Nanobody variants against a RelE/ParE family toxin

The target is a type II toxin-antitoxin system RelE/ParE family toxin from Actinomycetes.

Target sequence: MTDAWTWEYNPDAEHVIAGFPPTVILEVERLADQLAILGRDAVHAGRGPLHGGGLRTLDLYGGRGFLNFIVAEHLRLVLIVRVTWMD

Starting nanobody, numbered sequentially along its chain: ELQLVESGGGLVQAGGSLTVSCAASGRTSSIKYMAWSRQAPGKERELVAGISDDGTTSYADTVKGRFTISRDNAKNTLYLQMNSLKPEDTAMYYCAAVSRGPSSPQASRIYWGQGTQVTVSG

All structures and binding effects described here are predicted by computation, and none has been measured.

1. S108L is predicted to bind more weakly than the starting design. Ser108, in the binder's CDR3, hydrogen-bonds to the backbone of target Gly46, while its own backbone pairs with that of target Asp59. The leucine mutant cannot be placed reliably on the target, possibly because it trades a small hydroxyl-bearing side chain for hydrophobic bulk.

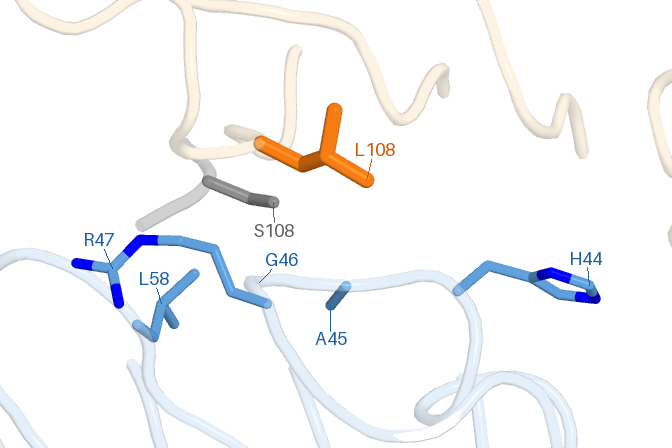
S108L near target Gly46 and Arg47, with the old side chain in gray, the new one in orange and target residues in blue. Only one of the repeated predictions is pictured each time, with dashes for its possible hydrogen bonds; the text goes by what most predictions agree on, which may be fewer bonds.

2. Y33R ranks lower than the start. Tyr33 in CDR1 hydrogen-bonds to target Asp41 and rests against both Asp41 and His44. Arginine could in principle pair with the aspartate, but no dependable binding mode emerges, which suggests that a complementary charge cannot replace the fit of the phenol ring.

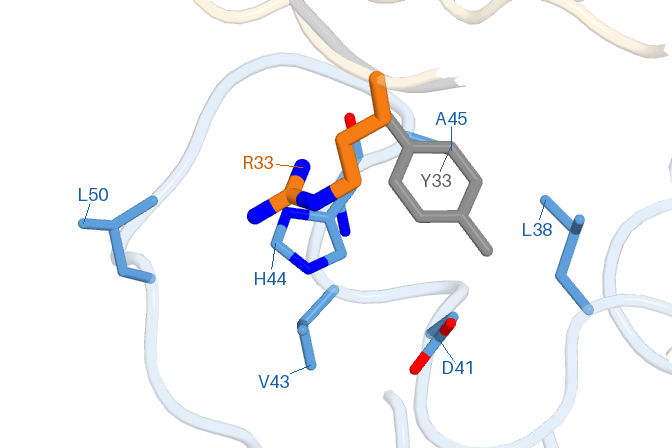
Y33R overlaid on the earlier design's pose, beside target Asp41 and His44.

3. P105G is a predicted loss. Pro105 in CDR3 only grazes target Arg47, so direct contact does little to explain why the glycine mutant's placement is uncertain. Exchanging the most constrained residue for the most flexible may loosen the loop.

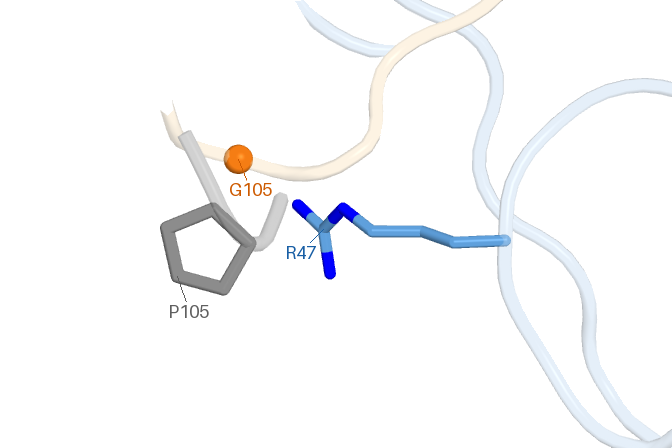
P105G with target Arg47.

4. S108F is expected to hurt, and the starting design remains the current lead. Phenylalanine cannot reproduce the serine's side-chain hydrogen bond to the backbone of target Gly46, and the modelled complex is unreliable. As with leucine, a large side chain seems ill suited to a spot where the two backbones run close together.

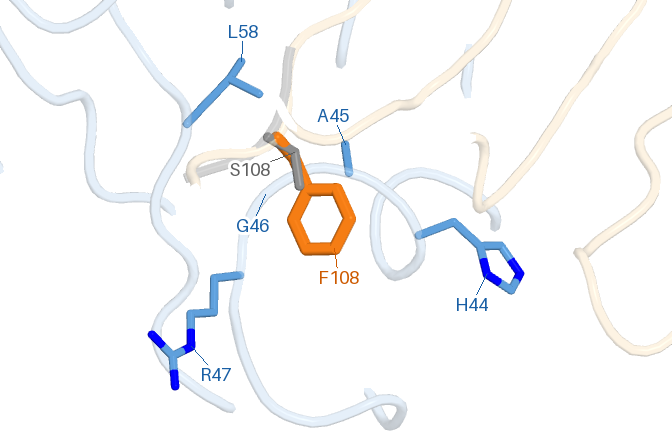
S108F superimposed on the earlier design's pose, near target Ala45, Gly46 and Arg47.

5. K32N is predicted to bind far more tightly and becomes the current lead. Lys32 in CDR1 hydrogen-bonds to the backbone of target Gly46, whereas Asn32 bonds to the backbone of target His44. Binder Ser108 also gains a hydrogen bond to the backbone of target Arg47 and a backbone pairing with target Thr57. The shorter, neutral amide may suit this target loop better and let CDR3 settle against the neighboring strand.

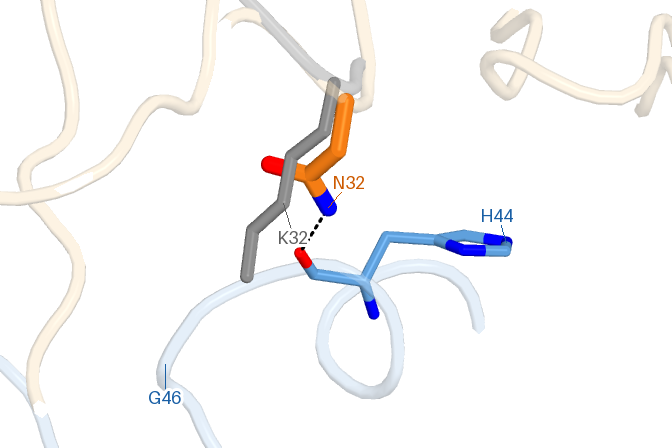
K32N with target His44 and Gly46.

6. A107L, made on the K32N design, gives a poorer predicted binder. Ala107 in CDR3 sits against target Thr57, Asp59 and Phe66, and leucine keeps only Asp59 and Phe66. Binder Ser108 loses its new bonds to target Arg47 and Thr57, as though the extra bulk displaces the loop. An unfavorable approach between binder Arg100 and target Arg47 also disappears, apparently without making up the cost.

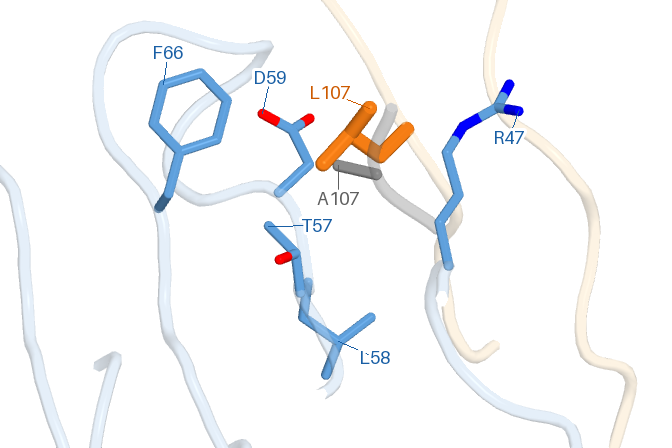
A107L among target Thr57, Asp59 and Phe66.

7. G50L ranks far lower than the current lead. Gly50 in CDR2 makes only marginal contact with target Asp41, and the leucine mutant has no well-defined position on the target. A side chain here probably crowds the space where binder Tyr33 and Ser58 meet that aspartate.

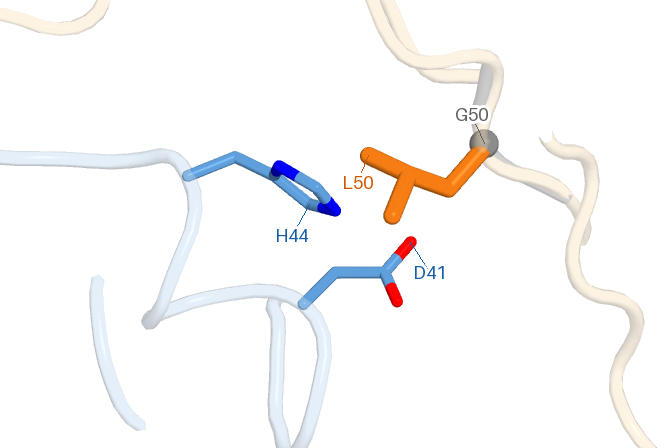
G50L overlaid on the earlier design's pose, with target Asp41 and His44.

8. S103Q leaves predicted binding about the same and is not kept. Ser103 in CDR3 hydrogen-bonds to the backbone of target Gly62, while glutamine merely brushes that residue. The bond appears to contribute little.

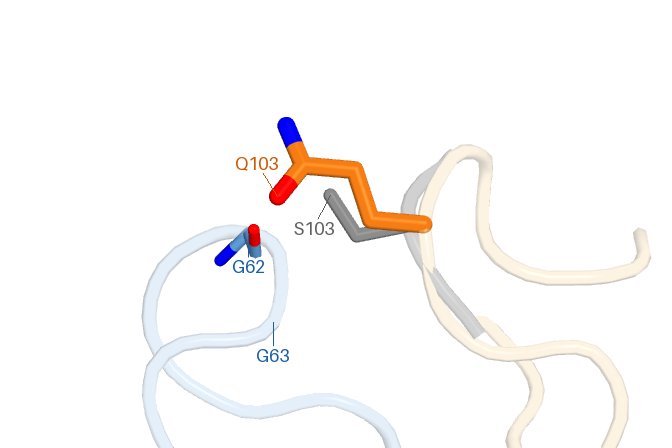
S103Q beside target Gly62 and Gly63.

9. Y33H is a large predicted loss. Histidine keeps an aromatic ring, yet the mutant yields no trustworthy complex. Being shorter and lacking the hydroxyl, it probably cannot both bond to target Asp41 and lie against target His44 as tyrosine does.

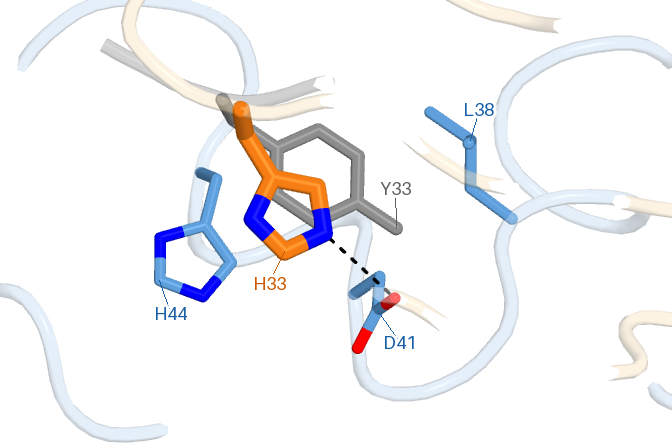
Y33H with target Leu38, Asp41 and His44.

10. With S108K, the nanobody is predicted to bind much more weakly. In the current lead, Ser108 nestles against target Gly46, bonds to the backbone of Gly46 and Arg47, and pairs its main chain with target Thr57 and Asp59. The lysine mutant's binding mode is unresolved. Lysine can donate hydrogen bonds, so size looks like the problem it shares with leucine and phenylalanine.

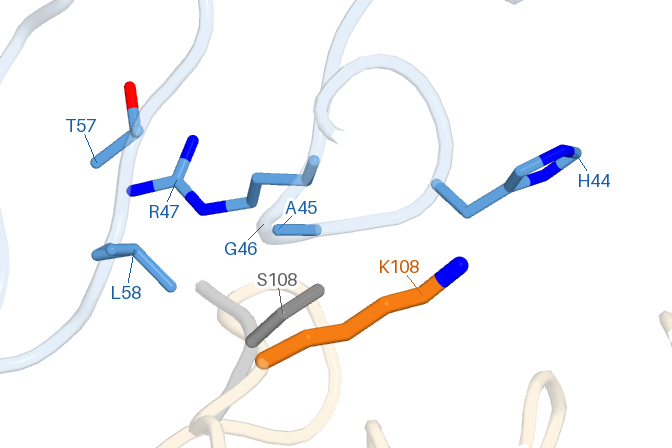
S108K near target Gly46, Arg47 and Thr57.

11. G101S is a predicted gain and joins K32N in the current lead. Gly101 in CDR3 scarcely reaches target Asp59, whereas serine sits against it and forms a hydrogen bond. A small hydroxyl is a natural partner for an aspartate, and this contact seems to outweigh the loss of the bond from binder Ser108 to the backbone of target Gly46.

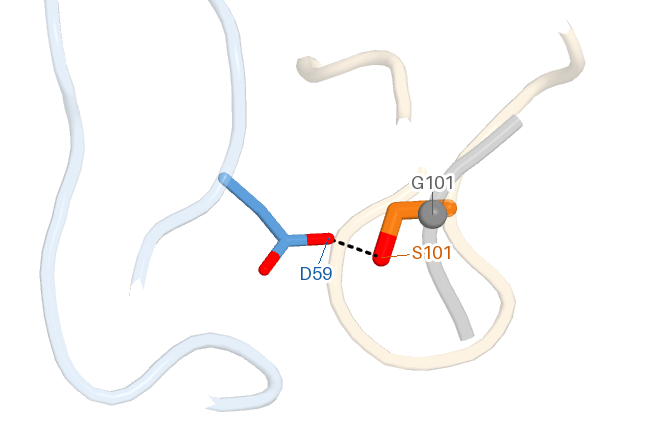
G101S with target Asp59.

12. P105Y ranks lower than the K32N/G101S design. Binder residue 105 hydrogen-bonds through its backbone to target Arg47 with either side chain, and binder Ser108 even regains its bond to target Gly46. The contacts therefore do not explain the result. Taken with P105G, it suggests that proline helps shape CDR3.

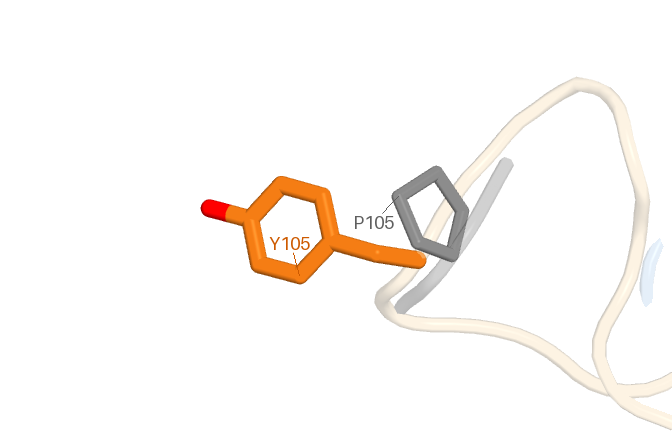
P105Y, with no target residue near enough to be drawn.

13. S58G is expected to hurt badly. Ser58 in CDR2 hydrogen-bonds to target Asp41. Glycine removes the hydroxyl, and the mutant finds no convincing orientation on the target. The missing bond is a likely cause, though added backbone flexibility may contribute.

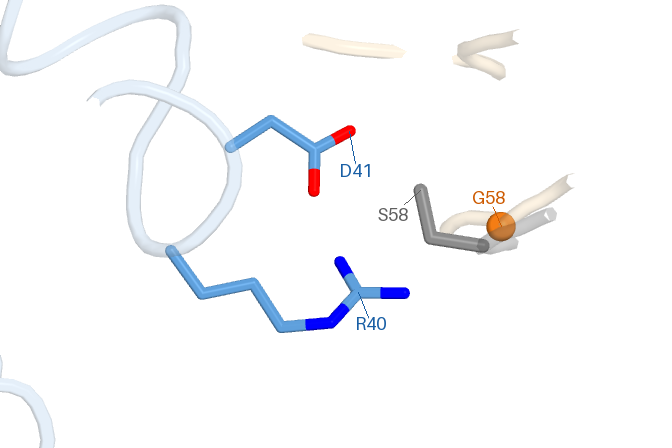
S58G beside target Arg40 and Asp41.

14. Y33K makes a far poorer predicted binder. The tyrosine's contacts with target Asp41 and His44 give way to a complex too uncertain to interpret. As with arginine, a flexible positive side chain seems no substitute for a rigid ring that positions a hydroxyl.

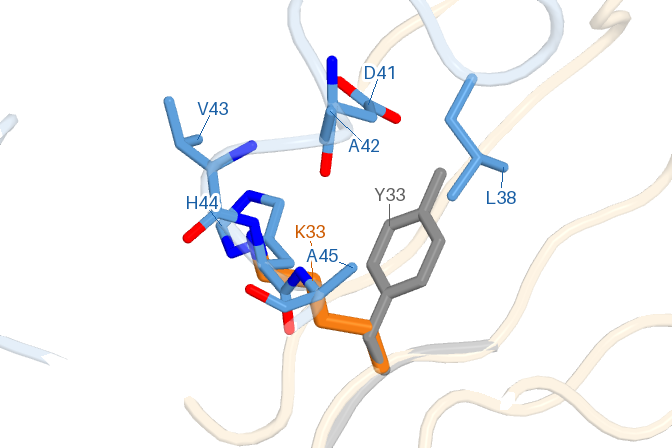
Y33K superimposed on the earlier design's pose, near target Leu38, Asp41 and His44.

15. I110Y brings a large predicted loss. Ile110 in CDR3 makes hydrophobic contact with target Leu58, and the tyrosine mutant cannot be positioned with any certainty. Its longer, polar-tipped ring may be too large for this nonpolar patch.

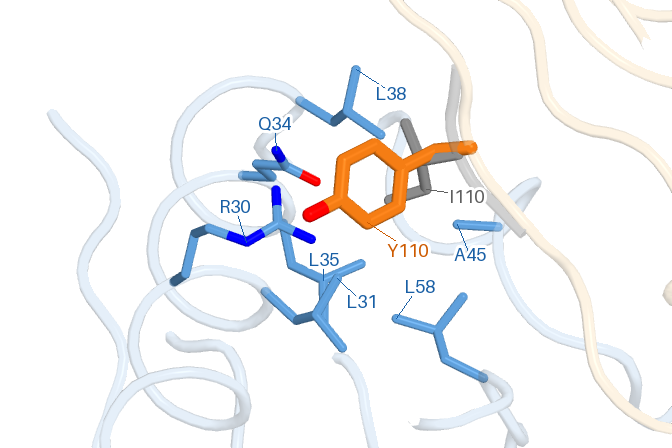
I110Y overlaid on the earlier design's pose, among target Gln34, Leu35, Leu38 and Leu58.

16. Y33N is predicted to bind far more weakly. No reliable arrangement replaces the one in which tyrosine engages target Asp41 and His44. Asparagine can donate a hydrogen bond, but it probably lacks the reach and the broad surface needed here.

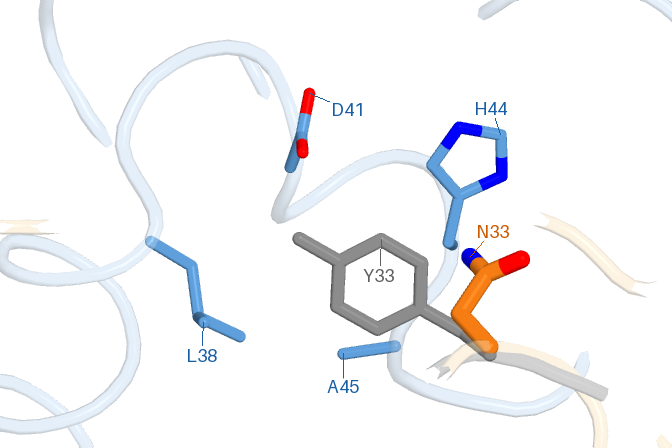
Y33N set onto the earlier design's pose, with target Asp41, His44 and Ala45.

17. V98I ranks higher and is carried forward with K32N/G101S. Val98 in CDR3 contacts target Ala45, and isoleucine, one carbon larger, also reaches target Leu38 and His44. The rest of the loop adjusts: binder Gln106 now lies against target Arg47 and hydrogen-bonds to it, and binder Ser108 meets target Ala45. Binder Ser103, Pro105 and Ala107 lose their contacts with target Gly62, Arg47 and Leu58, respectively. Fuller packing plausibly drives the gain, although the loop's adjustment may share in it.

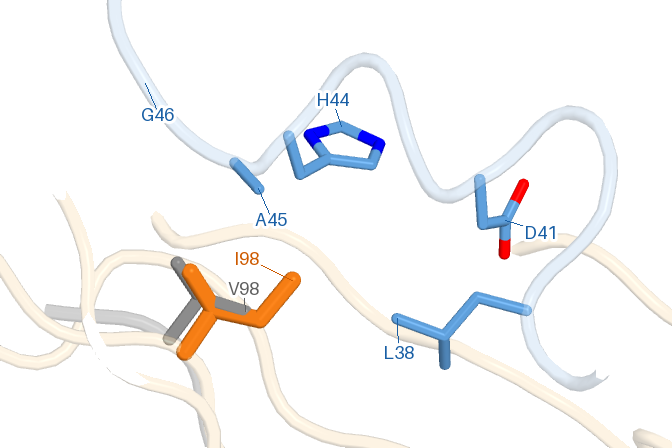
V98I with target Leu38, His44 and Ala45.

18. S58K ranks far lower than the current lead. The serine's hydrogen bond to target Asp41 becomes a salt bridge, but binder Leu47 in the framework loses its contact with the same aspartate. The long lysine may disturb the close fit around Asp41 by more than the charge pair repays.

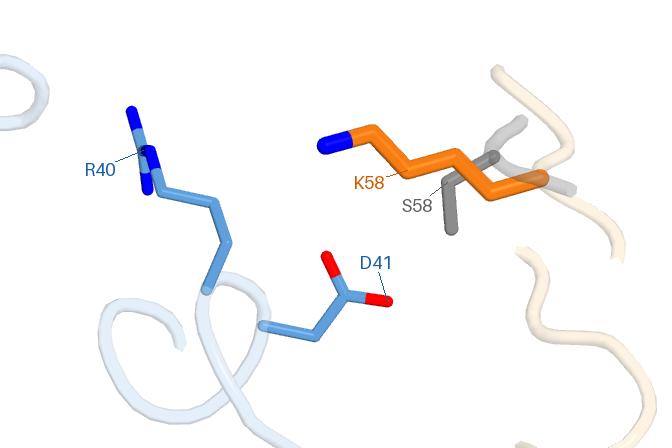
S58K near target Arg40 and Asp41.

19. Y33N, now made on the design carrying V98I, is again a large predicted loss. Tyr33 still bonds to target Asp41 and rests on Asp41 and His44 in the current lead, and the asparagine mutant again lacks a dependable placement. The added packing from binder Ile98 does not appear to make the tyrosine dispensable.

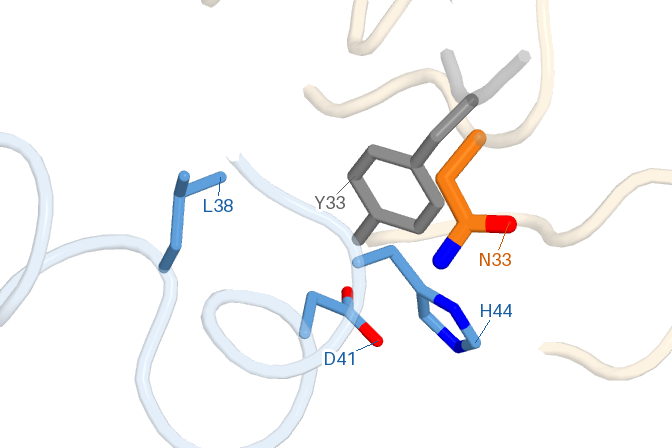
Y33N with target Leu38, Asp41 and His44.

The best design overall is K32N/G101S/V98I. It is predicted to bind far more tightly than the start, and its interface is modelled with confidence.

Final sequence: ELQLVESGGGLVQAGGSLTVSCAASGRTSSINYMAWSRQAPGKERELVAGISDDGTTSYADTVKGRFTISRDNAKNTLYLQMNSLKPEDTAMYYCAAISRSPSSPQASRIYWGQGTQVTVSG

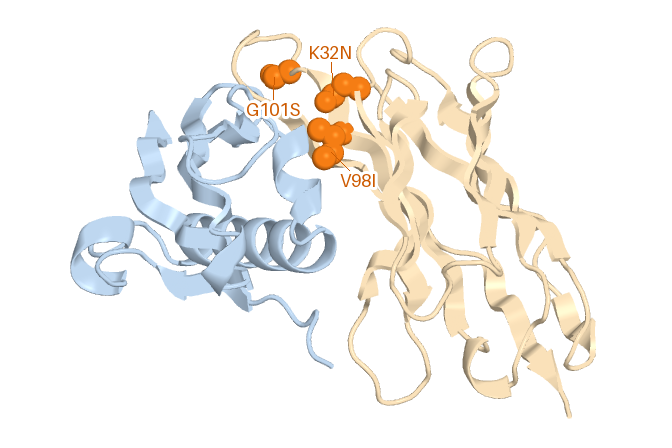
The whole final complex, with the target in pale blue, the binder in pale orange and the side chains changed by K32N/G101S/V98I as orange spheres.

The predictions favor a binder that surrounds target Asp41 with well-placed neutral hydrogen-bond donors: tyrosine at binder position 33 and serine at 58, with glycine at 50 apparently leaving room. Along the target loop from His44 to Arg47, they favor short polar side chains that bond to backbone, namely asparagine at binder position 32, the largest predicted gain, and serine at 108. Serine at 101 is also expected to help, although its contact with target Asp59 is not among those seen in the final complex.

Hydrophobic contacts appear to work best with medium-sized aliphatic side chains. In the final model, binder Ile98 covers target Leu38, His44 and Ala45, and binder Ile110 now lies against target Leu35 and Leu38. Framework residues Arg45, Leu47 and Trp112 line the target helix from Gln34 to Asp41, and binder Gln106 engages target Arg47, but no substitution tests these positions. The close approach of like charges between binder Asp61 and target Asp3 is likewise untested.

The predictions argue against added bulk at binder positions 50, 107, 108 and 110, and against replacing Tyr33, Ser58 or Pro105. They also disfavor long positive side chains at 33 or 58: around target Asp41, shape and hydrogen-bond geometry seem to matter more than opposite charge.